Biochemist: The target is a prefoldin subunit from Heimdallarchaeum: MSSPGKLTPEQEKDVQRYYELRQSLDSIRINIQQYEIMKHDSSNALKVVDELDNSTVIYRSTGPILFQSDVETVKKSLTDELERIEVHLSSLQKREKNILNSLKEIQERLKI

The starting minibinder is: SSDEEDEDEEVEELLEALENGEPVSPEDILRLIRRFKGTFFFVETPNGLRLIAFRGGFARFLAR

A model of the two together, with the target as the first chain:
Amino acid sequence: MSSPGKLTPEQEKDVQRYYELRQSLDSIRINIQQYEIMKHDSSNALKVVDELDNSTVIYRSTGPILFQSDVETVKKSLTDELERIEVHLSSLQKREKNILNSLKEIQERLKI
Amino acid sequence: SSDEEDEDEEVEELLEALENGEPVSPEDILRLIRRFKGTFFFVETPNGLRLIAFRGGFARFLAR
């Protein structure tokens, strides 16, 4: 029977992997939050643009330059971006779930 | 204070005006878009350009 408070080499590997997975989880959650903010910002922008008359002149910035655009082009750009954000969020959420499952398995082995 | 602090105050006042829906001059907008990474959308009004939307990098905008 192993001494209380002493970890076997296998348990030490599990503890190290647990720590690494926790760091990855934290990073993934930060990325999820960033995409959720981008989604909120783009959704609000689309709401405003949806209420504009189609003849409204819109200027958009690209780096240090303003370009003239139009309501339909901006609507499509925002809609396409929201679709891409959803794809990224779905992928990140799947990774988060997989990491959480791995952490749960390690916790059960270590009884923590 | 230093010239850098005066410019930061001017940019902060500009951001507040834009958040309130106030039209701003194209010169002030160029000052803004040079400072921040992102995409700004403006509509033309008789009194200047009015911000209707902004999409930007989370970390860069918060640094201001």

Structural biologist: Every structure and outcome discussed here is computed, not measured.

Biochemist: What does T39Q+E44W+R55W do?

Structural biologist: The binder's Thr39 grazes the target's Arg60 and Ser61, and its Glu44 rests on Tyr59. Its Arg55 touches the target's Ser42 and Leu78 and forms a salt bridge with Glu81, though near the like-charged Arg60. The design comes out far behind the start in the prediction, with no reliable placement. The tryptophans may be too bulky, but no single mutation can be blamed.

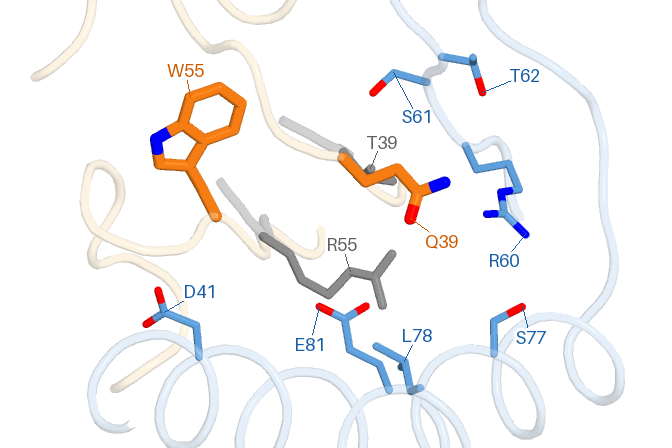
R55W and T39Q near the target's Arg60, Ser61 and Glu81, with old side chains gray, new ones orange and target residues blue. Dashes in these pictures mark polar contacts in a single prediction; the description keeps to bonds found in a majority of the models.

Biochemist: And F40I?

Structural biologist: Phe40, in the binder's first strand, lies against the target's Ser61 and hydrogen-bonds to it through the backbone. Isoleucine comes out far behind in the prediction, and no convincing complex forms. Its branched shape may fit poorly where a flat ring sat.

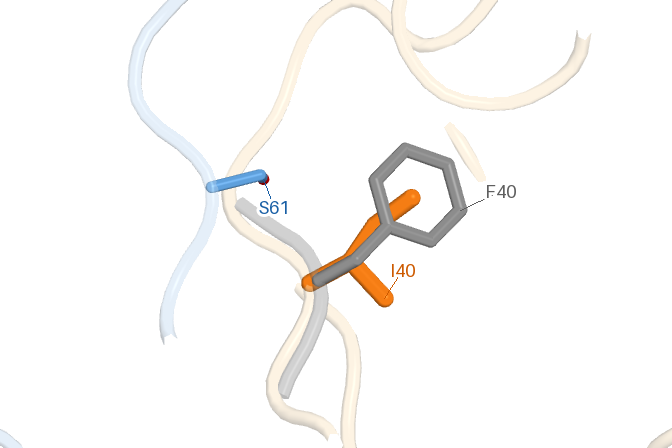
F40I beside the target's Ser61.

Biochemist: What about E44Q?

Structural biologist: Glu44, further along that strand, leans on the target's Tyr59. The prediction puts this design level with the start, which remains the running best. Glutamine only brushes the target's Val57 and Tyr59, and the negative charge seems dispensable.

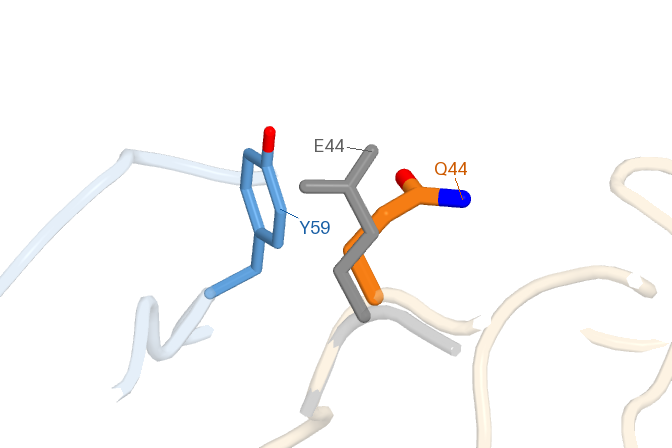
E44Q beside the target's Tyr59.

Biochemist: How does I33E fare?

Structural biologist: Ile33, on the binder's second helix, sits against the target's Ser61 and Pro64. The design comes out far behind, without a dependable predicted pose. Pressing a carboxylate against that largely nonpolar loop probably costs it water without supplying a charged partner.

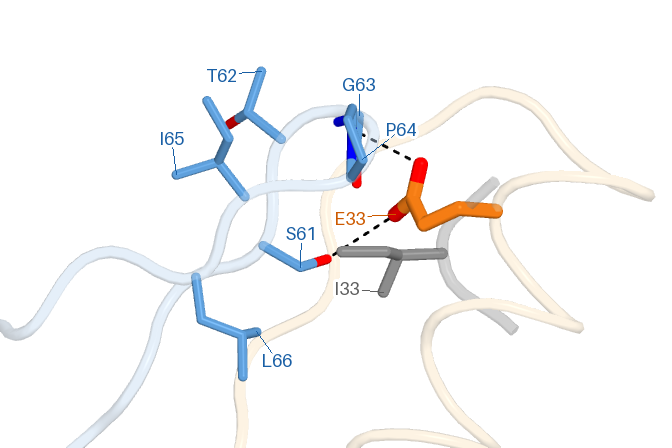
I33E near the target's Ser61, Pro64 and Leu66.

Biochemist: And I29A, a turn earlier?

Structural biologist: Ile29 contacts the target's Leu66. Alanine comes out ahead in the prediction, making this the running best. It hardly reaches Leu66, but the binder's Leu30 now does, and its Arg34 meets the target's Pro64. The smaller side chain may let the helix settle more snugly.

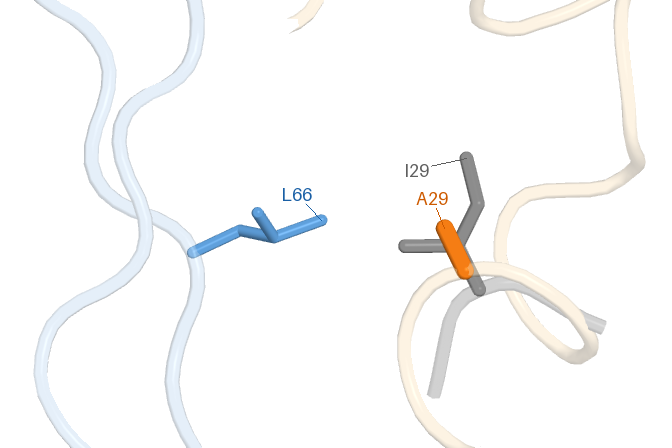
I29A beside the target's Leu66.

Biochemist: What happens with A53G?

Structural biologist: Ala53, in the binder's second strand, touches Ala45 on a target helix. The two designs come out about even in the prediction, so alanine stays. Glycine all but loses the contact, suggesting that the methyl group contributes little.

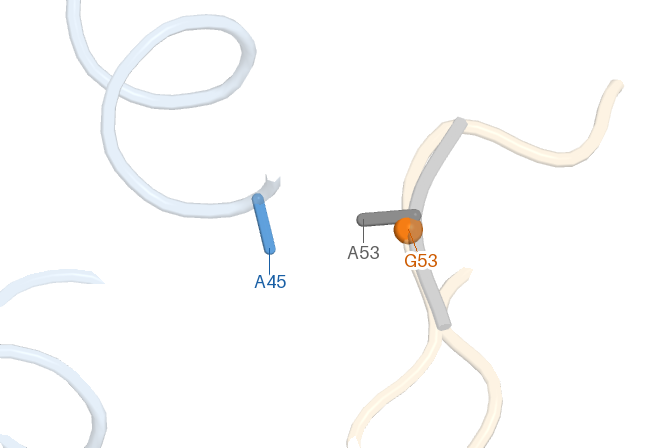
A53G beside the target's Ala45.

Biochemist: What about F42E?

Structural biologist: The binder's Phe42 pairs its backbone with the target's Tyr59 and sets its ring against Leu66. In the prediction, glutamate comes out far behind the running best and leaves the docking uncertain. A charge is probably hard to bury in this hydrophobic spot.

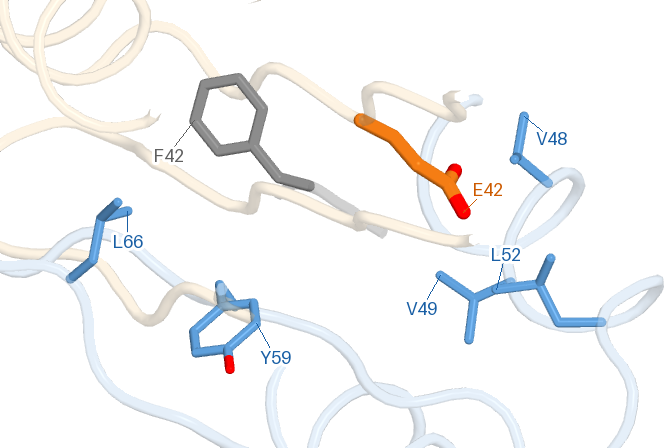
F42E laid onto the earlier design's pose, near the target's Val48, Leu52, Tyr59 and Leu66.

Biochemist: Take V43K+N47E+R55P.

Structural biologist: The binder's Val43 touches the target's Thr56, while Asn47, in a loop, has no consistent partner. Arg55 lies against the target's Ser42 and Glu81, still near Arg60. This combination comes out ahead in the prediction and becomes the running best.

Lys43 skims the target's Thr56 and Val57, Glu47 remains unengaged, and Pro55 lightly touches Asp41, Ser42 and Leu78. The backbones of the binder's Gly38 and Gly56 gain hydrogen bonds to the target's Ser61 and Asp41 respectively, and its Ile52 reaches Ile58. Proline may shape the loop while removing a charge repulsion, but the credit belongs to the set.

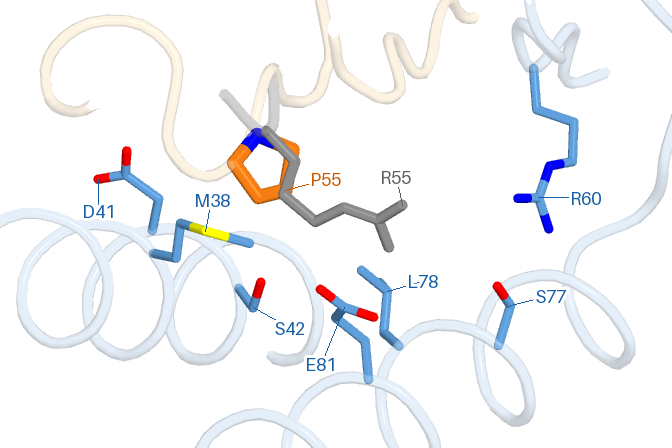
R55P near the target's Asp41, Ser42, Arg60 and Leu78.

Biochemist: And F40Y?

Structural biologist: Phe40 still meets the target's Ser61 with both ring and backbone. Tyrosine comes out ahead in the prediction and joins the running best. It keeps those contacts, while the binder's Phe41, Lys43 and Ile52 gain packing against the target's Ile58, Thr56 and Val49 respectively. The strand may sit better, though the hydroxyl has no evident partner to explain why.

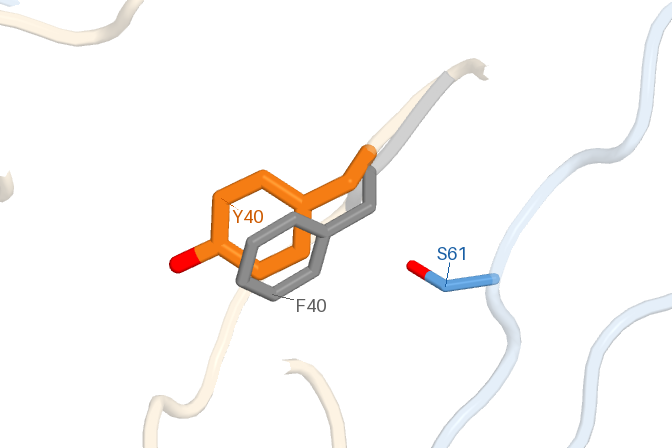
F40Y beside the target's Ser61.

Biochemist: What comes of I33W+Y40L+I52V?

Structural biologist: The binder's Ile33 now covers the target's Ser61, Pro64, Ile65 and Leu66, and Tyr40 lies on Ser61. Ile52 nestles among the target's Ala45, Val48, Val49 and Ile58. The prediction has this design coming out far behind.

The binder shifts. Trp33 moves onto the target's Gly63 and Pro64, hydrogen-bonding to the Gly63 backbone, Leu40 keeps only its backbone bonds, and Val52 touches Leu52 instead. The binder's Leu30 and Arg34 lose their hold on Leu66 and Pro64. Tryptophan could be prying the helix away, although the other mutations also give up packing.

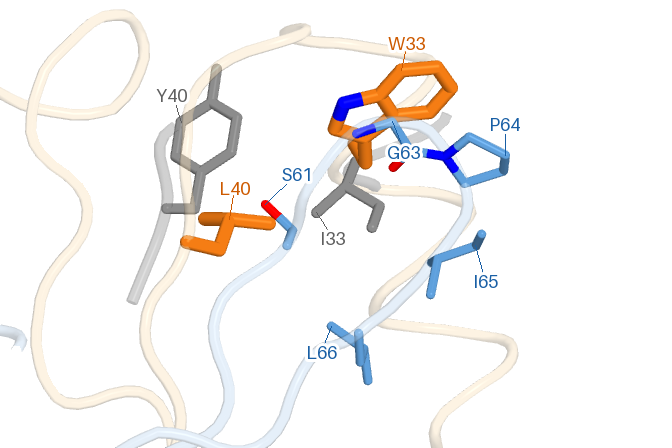
I33W and Y40L near the target's Ser61, Gly63, Pro64 and Leu66.

Biochemist: What about D3S?

Structural biologist: Asp3, in the binder's first helix, makes no lasting contact with the target. The design comes out level in the prediction and is not kept. Serine finds no partner either, as expected away from the interface.

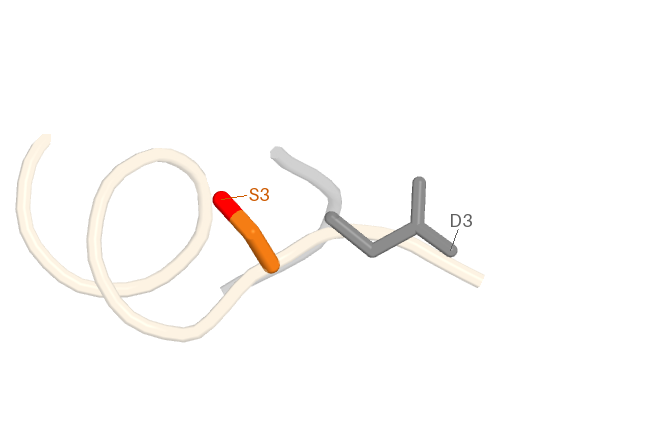
D3S, with no target residue close enough to be drawn.

Biochemist: And F42Y?

Structural biologist: The binder's Phe42 still pairs with the target's Tyr59 and rests on Leu66. With tyrosine, the design comes out far behind in the prediction. Those contacts survive, but the binder's helix loosens: Leu30 leaves the target's Leu66, Ile33 leaves Ile65, and Arg34 loses a hydrogen bond to the Pro64 backbone. Perhaps this site has neither room nor a partner for a hydroxyl.

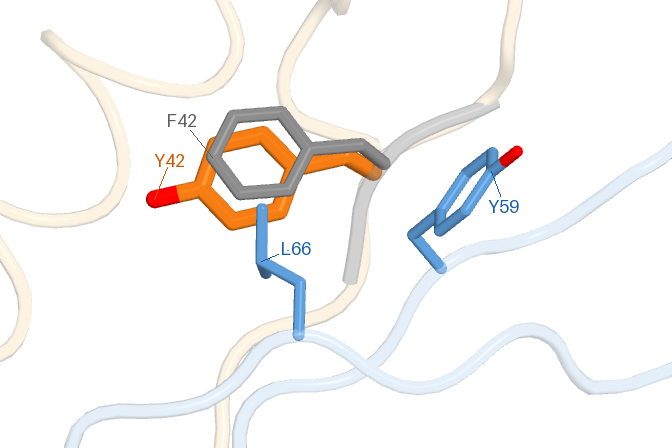
F42Y beside the target's Tyr59 and Leu66.

Biochemist: How does F42L compare?

Structural biologist: It replaces the same ring against the target's Leu66, and it too comes out far behind the running best in the prediction. Leucine retains the Tyr59 pairing and Leu66 contact, but the binder's Arg34 loses its bond to Pro64, and its Lys43 and Ala53 part from the target's Thr56 and Asn44. Hydrophobicity alone seems insufficient, so phenylalanine's size and shape probably matter.

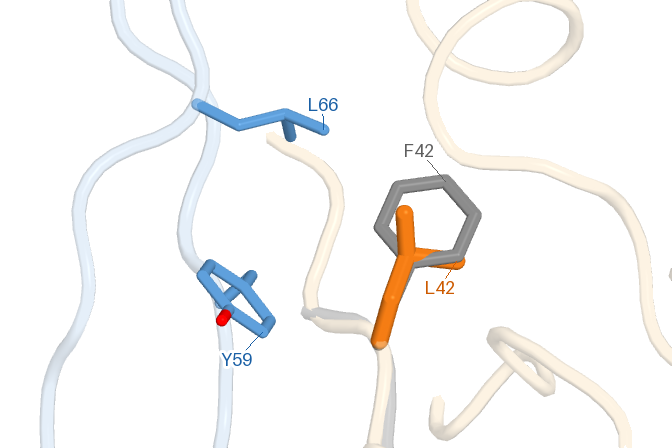
F42L beside the target's Tyr59 and Leu66.

Biochemist: What does Y40G do?

Structural biologist: It removes the binder's ring that lies over the target's Ser61. The design comes out behind in the prediction, though by less than isoleucine did in the earlier background. Glycine keeps its own backbone bonds, but those from the binder's Gly38 to Ser61 and Arg34 to Pro64 disappear, as does Ala53's contact with Asn44. A ring may steady this region, while an ill-fitting side chain may be worse than none.

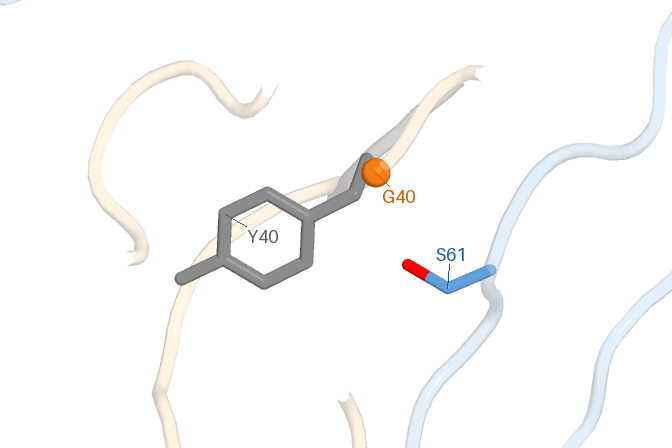
Y40G beside the target's Ser61.

Biochemist: What about F41K+E44S+R60L?

Structural biologist: The binder's Phe41 sits among the target's Ile58, Arg60, Val74 and Leu78. Glu44 pairs backbones with the target's Val57 and touches it and Tyr59. The binder's own Arg60, on its third helix, contacts the target's Ile37. Together the mutations come out far behind, and the prediction finds no trustworthy arrangement. Lysine in a greasy pocket beside an arginine is a plausible culprit, but it is not tested alone.

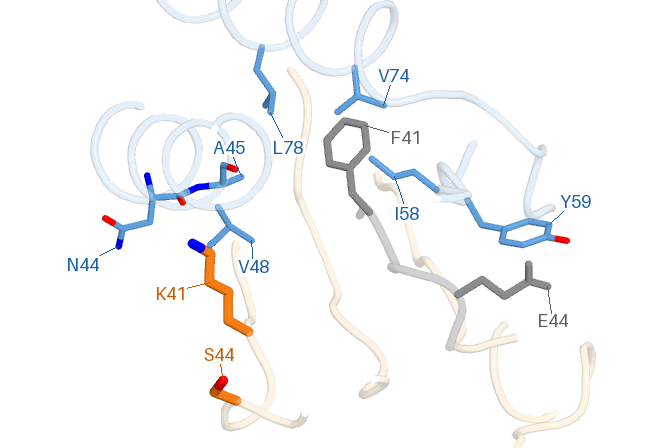
F41K and E44S laid onto the earlier design's pose, near the target's Ile58, Tyr59, Val74 and Leu78.

Biochemist: And G56T?

Structural biologist: Gly56, at the start of the binder's third helix, hydrogen-bonds through its backbone to the target's Asp41. Threonine comes out ahead in the prediction and enters the running best. It keeps that bond and adds side-chain hydrogen bonds to the target's His40 and Asp41. The binder's Phe41 gains Ala45 but loses Ile58 and Leu78, and Tyr40 no longer packs against Ser61. The new polar contacts apparently outweigh those losses.

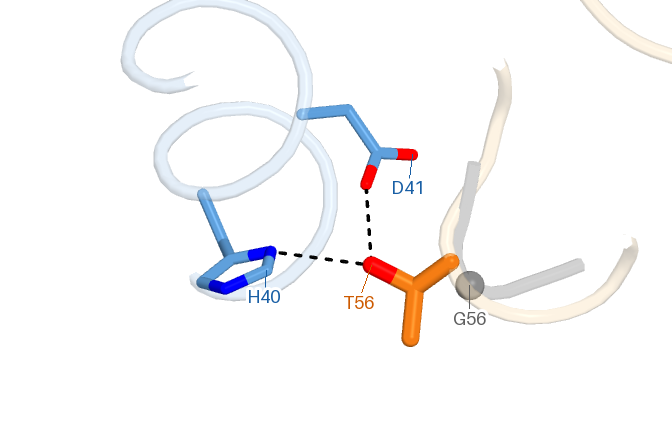
G56T beside the target's His40 and Asp41.

Biochemist: What happens with F41Y?

Structural biologist: The binder's Phe41 now touches the target's Ala45, Arg60 and Val74. The design comes out neither ahead nor behind in the prediction, so phenylalanine stays. Tyrosine meets the same residues, suggesting that this pocket has room for a hydroxyl.

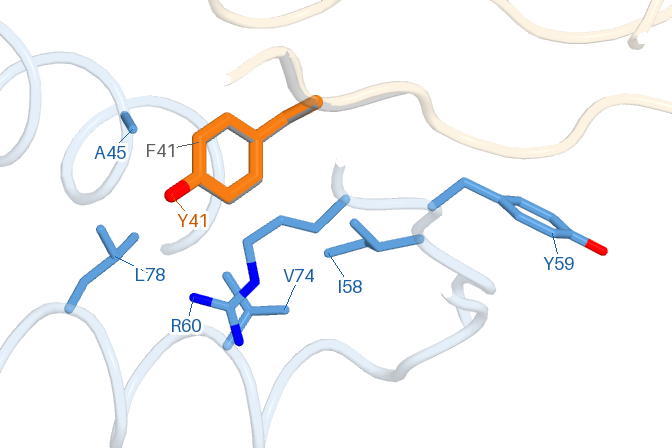
F41Y near the target's Ala45, Arg60 and Val74.

Biochemist: And F42N+A53G+P55D?

Structural biologist: The binder's Phe42 holds the target's Tyr59 and Leu66, Ala53 touches Ala45, and Pro55 just brushes Asp41. This design comes out far behind in the prediction, with no credible docking. A53G alone was neutral earlier and the other Phe42 replacements all fared badly, so I suspect F42N, though Asp55 could also repel the target's Asp41.

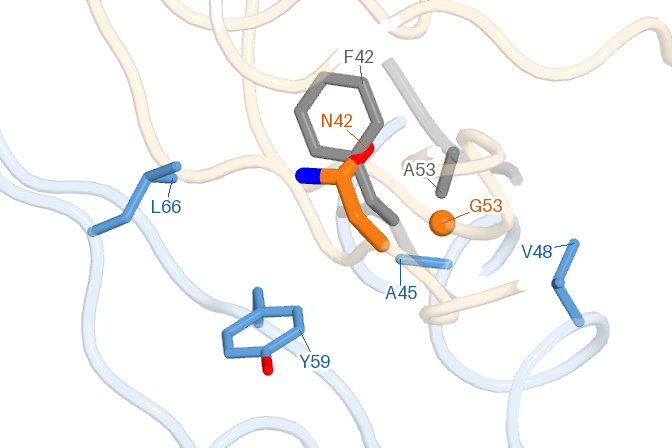
F42N and A53G near the target's Ala45, Tyr59 and Leu66.

Biochemist: Which design is best overall?

Structural biologist: The one carrying I29A+F40Y+V43K+N47E+R55P+G56T. It comes out far ahead of the start, with a confidently predicted interface: SSDEEDEDEEVEELLEALENGEPVSPEDALRLIRRFKGTYFFKETPEGLRLIAFPTGFARFLAR

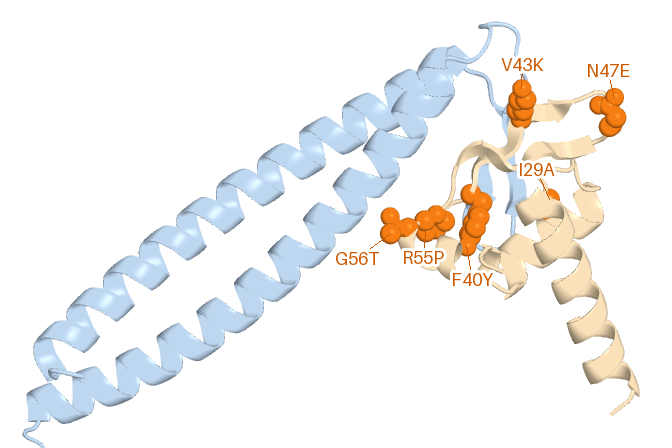
The final complex, with the target pale blue, the binder pale orange and side chains that differ from the start as orange spheres.

Biochemist: So what does this target want from a binder?

Structural biologist: The predictions favor a strand paired with the target's own, through backbone bonds from binder positions 40, 42 and 44 to Ser61, Tyr59 and Val57. On that strand they prefer an aromatic ring at 40, ideally tyrosine, either phenylalanine or tyrosine at 41, and specifically phenylalanine at 42.

Alongside it, they favor the binder's Leu30, Ile33 and Arg34 against the target's Pro64 to Leu66, with a small residue at 29. The binder's Leu49 and Ile52 add hydrophobic cover for the target's Tyr59 and Val48, and threonine at 56 supplies hydrogen bonds to His40 and Asp41. Lys43, Glu47 and Pro55 are supported only as a group, while positions 3, 44 and 53 tolerate modest side-chain changes.

The predictions argue against a negative charge at 33 or 42, isoleucine or glycine at 40, and even conservative replacements of Phe42. Tryptophan at 33 and lysine at 41 are also suspect, though each appears only alongside other mutations.